User: The target is the excisionase from transposon Tn916 of Streptococcus agalactiae serotype V.

Target sequence: MKQTDIPIWERYTLTIEEASKYFRIGENKLRRLAEENKNANWLIMNGNRIQIKRKQFEKIIDTLDAI

Starting minibinder: HLSPMEILRRERRKLVRRVRRKMRRVRKLKAKGLMKKVRRLARRVLKRLTRKLDKAGRRALRKAKAAGDEEAYQKAALYTSLIRFNLEDAIMSY

Co-folded model of the target and the binder:
């Protein structure tokens, strides 16, 4: 199975680096956002790493007028 | 009557204007080469404006919680953090 070929825009969870590219938000800013909002519904732990639920974060960003 | 997001949107607009005014003073000091004063003033401005932002953020979060609106709460929390980080960047990148 060629799981590594799944495009970022189709992935359920994104690493901080992937989310930074997809949302065009700096990696440091995303890390800080995650640290300030650890219990947010757009975050998930993958082992020891924090990852971002792509669709959930999209919903929130869609409602904002600045990032 | 203001929604949690409207509370934050209004505060963001006020903060943008305040940053513009305060940073004129910072840039005047920078033009004179007074870099210790530049750093001190920028940090003071950031601290004061962050305090104002966080007060508005807490108000928005309390309103969303009182309404039992988890979606509004999550949005307000994220937006407050975003405004704070953009404020830090605007002030500390003199």
């Amino acid at each position: 199975m060629k799981q590594t070929d799944i495009p970022i825009w189709e992935r359920y969870t994104l690493t901080i680096e992937e989310a930074s590219k997809y949302f065009r938000i700096g990696e440091n800013k995303l890390r800080r956002l995650a640290e300030e909002n650890k219990n947010a519904n757009w975050l998930i732990m993958n082992g020891n790493r924090i990852q971002i639920k792509r669709k959930q974060f999209e919903k929130i960003i869609d409602t904002l007028d600045a990032i | 009557h203001l929604s949690p997001m409207e509370i934050l949107r209004r505060e963001r607009r006020k903060l943008v204007r305040r940053v513009r005014r305060k940073m004129r003073r910072v840039r005047k000091l920078k033009a004179k080469g007074l870099m210790k004063k530049v750093r001190r003033l920028a940090r003071r401005v950031l601290k004061r404006l962050t305090r104002k932002l966080d007060k508005a953020g807490r108000r928005a979060l309390r309103k969303a919680k009182a309404a039992g609106d988890e979606e509004a709460y999550q949005k307000a929390a994220l937006y407050t953090s975003l405004i704070r980080f953009n404020l830090e960047d605007a002030i500390m990148s003199y």

Model: All structures and binding effects here are predictions from modelled interfaces, not measurements.

User: The first round changes binder leucine 78 to tryptophan, in helix 3. What happens?

Model: It is predicted to weaken binding greatly. Leu78 nestles among the target's Leu33, Trp42, Phe57 and Ile60, whereas the tryptophan variant finds no reliable placement. This hydrophobic pocket probably cannot accommodate the larger ring.

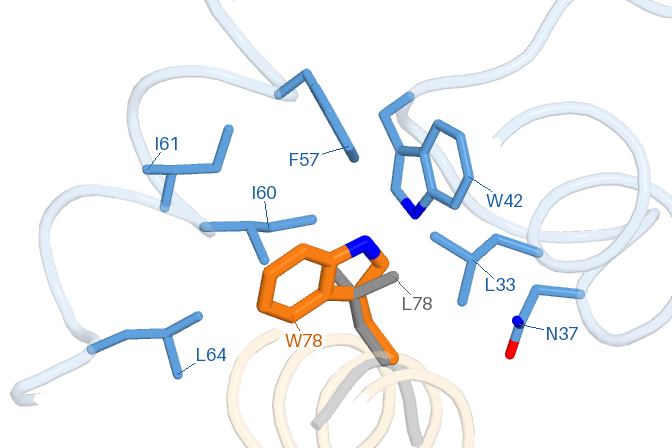
Leucine 78 to tryptophan, with the old side chain gray, the new one orange and target residues, including Leu33, Trp42 and Phe57, blue. The close-ups each come from a single predicted structure, whose polar contacts are dashed; the description keeps to bonds found in a majority of the models.

User: What about phenylalanine 85 to arginine with glutamate 88 to tyrosine, further along that helix?

Model: Predicted binding is essentially unchanged. Phe85 lies against target Lys29, Arg32, Leu33 and Glu36. Arg85 forms a salt bridge with Glu36 but sits beside the similarly charged Arg32, while Tyr88 gives up glutamate's bridge to Arg32. These effects may cancel.

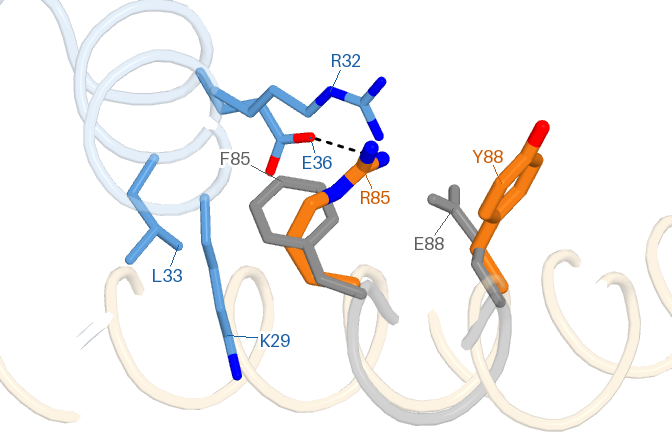
Phenylalanine 85 to arginine and glutamate 88 to tyrosine, near target Arg32 and Glu36.

User: And arginine 12 to isoleucine in helix 1, with glutamine 74 to isoleucine in helix 3?

Model: The pair ranks worse. Arg12 originally touches target Ala66, and Gln74 meets target Ala40 and Asn41. The variant has no dependable pose, so its contacts cannot show which substitution matters.

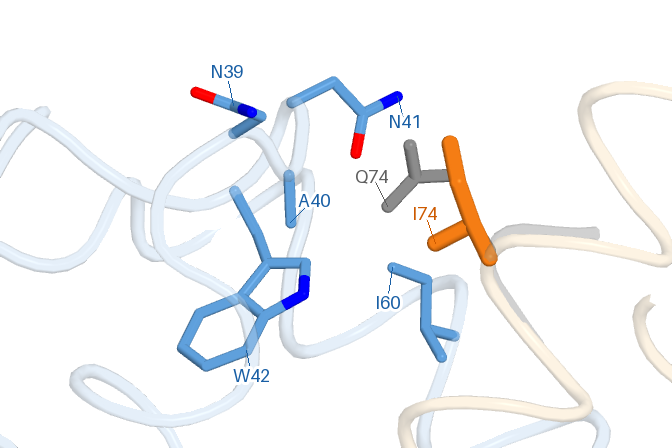
Glutamine 74 to isoleucine, near target Ala40 and Asn41.

User: How does glutamine 74 to asparagine fare alone?

Model: It ranks about level. The shorter amide trades packing against target Ala40 and Asn41 for a hydrogen bond to Asn41, suggesting that this loop accepts either amide.

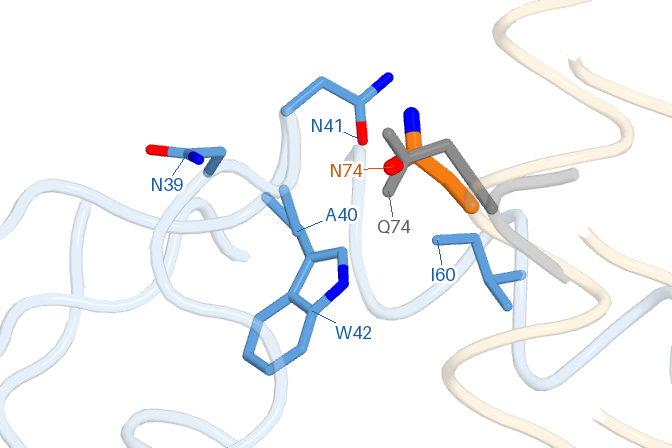
Glutamine 74 to asparagine, beside target Ala40 and Asn41.

User: What does lysine 75 to tyrosine do, one position along?

Model: There is no clear predicted gain or loss. Both side chains rest on target Ile60 and Thr63, so the ring may simply stand in for lysine's hydrocarbon stem.

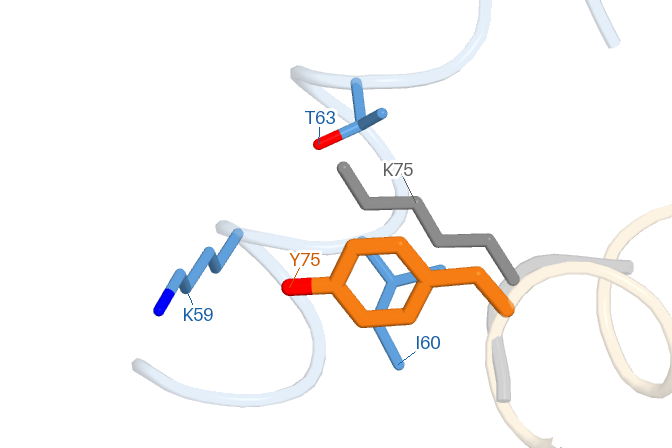
Lysine 75 to tyrosine, with target Lys59, Ile60 and Thr63.

User: Suppose helix 3 takes arginine 84 to histidine and phenylalanine 85 to leucine?

Model: The ranking hardly moves. His84 only grazes the target, losing arginine's salt bridge to Glu36, while Leu85 still reaches target Lys29, Arg32 and Leu33. A new bridge from binder Arg9 to target Asp65 may compensate.

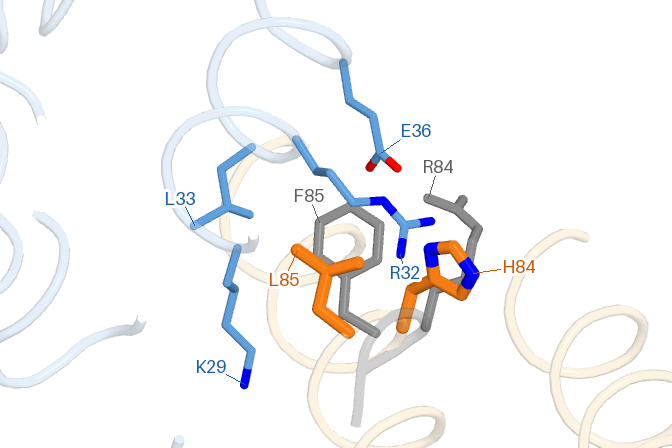
Arginine 84 to histidine and phenylalanine 85 to leucine, near target Arg32, Leu33 and Glu36.

User: And tyrosine 79 to phenylalanine with serine 93 to asparagine, in the same helix?

Model: Predicted binding stays about the same, and the starting design remains the reference. Phe79 keeps the ring contact with target Leu64 but lacks the hydroxyl to hydrogen-bond with target Asp65, a bond that seems dispensable. Neither residue at binder position 93 makes lasting contact.

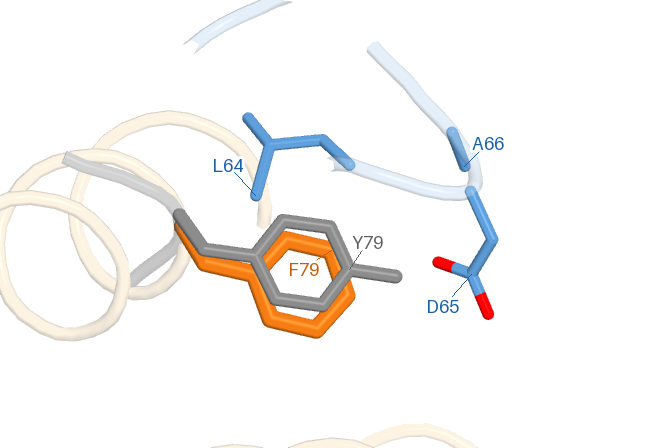
Tyrosine 79 to phenylalanine, beside target Leu64 and Asp65.

User: What comes of lysine 75 to isoleucine with phenylalanine 85 to valine?

Model: A large predicted gain makes this the new reference. Ile75 retains contact with target Ile60 and Thr63, while Val85 touches just Lys29 and Arg32 of the target. Binder Ser81 now packs against target Glu36, and binder Arg9 pairs with target Asp65, though that bridge also appears in neutral rounds. Compact branched side chains may let the helix settle better, but neither substitution can be credited alone.

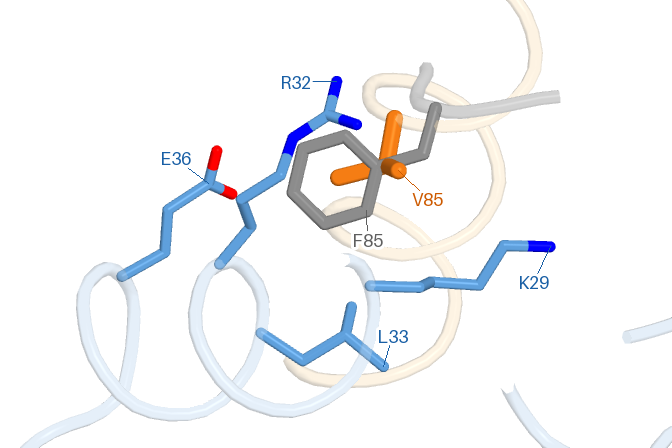
Phenylalanine 85 to valine, with target Lys29, Arg32, Leu33 and Glu36.

User: How about glutamate 71 to aspartate and serine 81 to tryptophan, both in helix 3?

Model: That ranks far below the reference, with no trustworthy pose. Glu71 has no stable target contact in the reference, but Ser81 hydrogen-bonds to target Glu36 and Asn37. Crowding by tryptophan is a plausible cause, although the pairing leaves this uncertain.

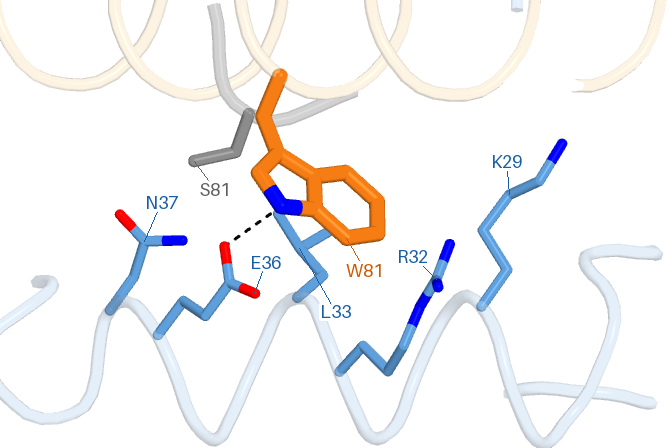
Serine 81 to tryptophan, near target Leu33, Glu36 and Asn37.

User: In helix 1, what does methionine 5 to histidine do?

Model: It ranks slightly higher and is carried forward. Met5 merely brushes target Thr63 and Leu64, whereas the polar histidine ring hydrogen-bonds to the Thr63 backbone, which may explain the small gain.

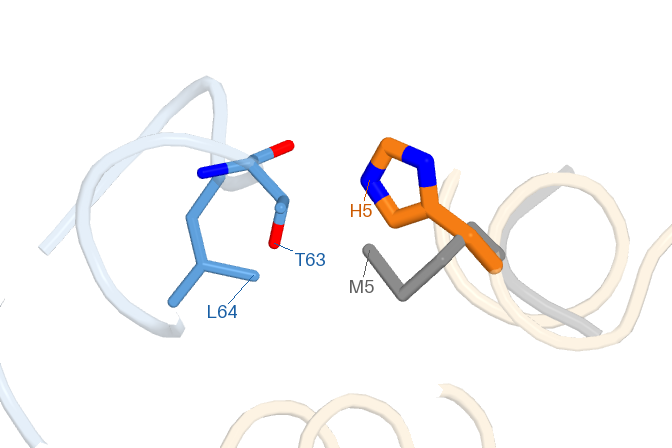
Methionine 5 to histidine, beside target Thr63 and Leu64.

User: Back in helix 3, what about isoleucine 75 to valine with leucine 82 to isoleucine?

Model: Predicted binding is improved, and both substitutions join the reference. Val75 still meets target Ile60 and Thr63, and Ile82 still meets target Leu33 and Ile67. Binder Glu71 gains contact with target Lys59. With the edited positions keeping their partners, a better fit of shapes is the likely reason.

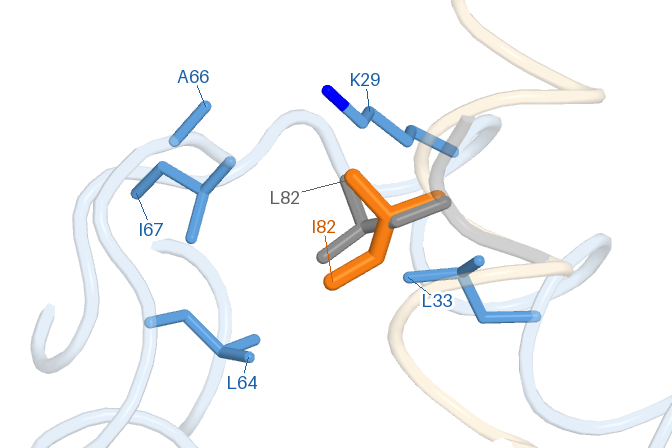
Leucine 82 to isoleucine, near target Leu33 and Ile67.

User: What follows from valine 75 to asparagine with serine 81 to asparagine?

Model: Predicted binding is sharply reduced, and the variant cannot be placed reliably. Asn75 would put a short polar group where valine covers target Ile60, and Asn81 may be too large for serine's niche by target Glu36 and Asn37. Either could be responsible.

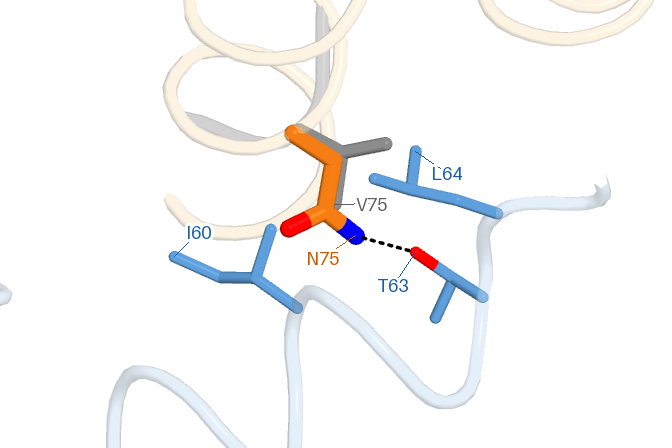
Valine 75 to asparagine, with target Ile60, Thr63 and Leu64.

User: And changing isoleucine 82 to leucine on its own?

Model: The reversal ranks lower. Leu82 touches the same target residues, Leu33 and Ile67, but binder Glu71 loses its packing against target Lys59. This isolates a preference for isoleucine here, perhaps because branching nearer the backbone suits the surface.

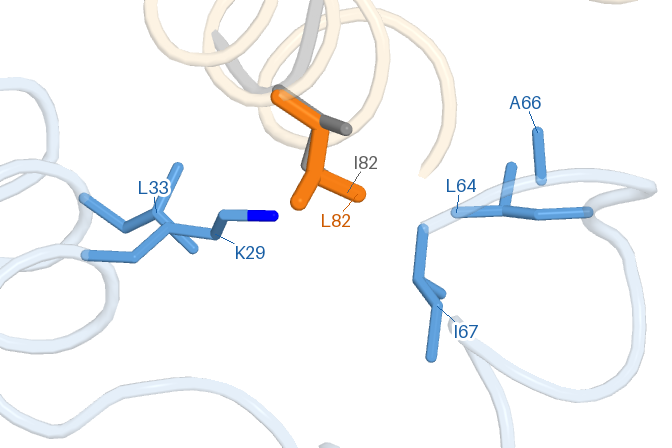
Isoleucine 82 to leucine, near target Leu33 and Ile67.

User: What about histidine 5 to asparagine with serine 81 to arginine?

Model: The result is a large predicted loss. Asn5 preserves the bond to the target's Thr63 backbone. Arg81 replaces serine's hydrogen bonds with a salt bridge to target Glu36 and presses against target Leu33, while binder Arg84 loses its own bridge to Glu36. Bulk at position 81 is again the suspect, though it is never changed alone.

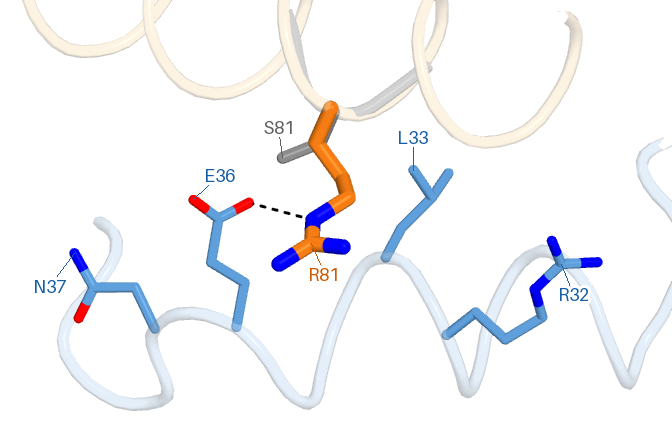
Serine 81 to arginine, among target Leu33, Glu36 and Asn37.

User: Which design ranks best overall?

Model: The one carrying His5, Val75, Ile82 and Val85, which ranks far better than the start and has a confidently modelled interface.

Its sequence: HLSPHEILRRERRKLVRRVRRKMRRVRKLKAKGLMKKVRRLARRVLKRLTRKLDKAGRRALRKAKAAGDEEAYQVAALYTSIIRVNLEDAIMSY

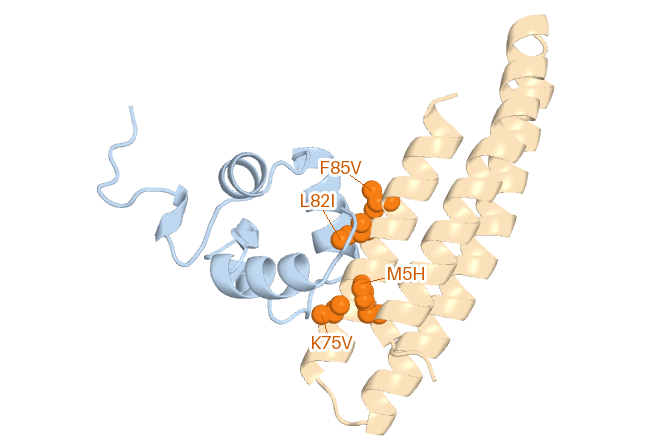
The final complex, with the target pale blue, the binder pale orange and side chains that differ from the start as orange spheres.

User: What does this target want from a binder?

Model: The predictions favor compact hydrophobic side chains along helix 3. Leu78 fills the target's pocket of Leu33, Trp42, Phe57 and Ile60. Val75 covers target Ile60 and Thr63, Ile82 meets target Leu33 and Ile67, and Val85 rests against target Lys29 and Arg32.

Polar contacts surround this core. The small Ser81 bonds to target Glu36 and Asn37, and His5 to the target's Thr63 backbone. Binder Arg9, Glu71 and Arg84 pair with target Asp65, Lys59 and Glu36 respectively, and binder Glu88 and Asp89 with target Arg32, although an added salt bridge does not ensure a higher rank.

The predictions disfavor tryptophan at binder position 78 and prefer isoleucine to leucine at 82. Less certainly, since the evidence comes from paired substitutions, they argue against larger residues at 81, asparagine at 75, and isoleucines at 12 and 74 together.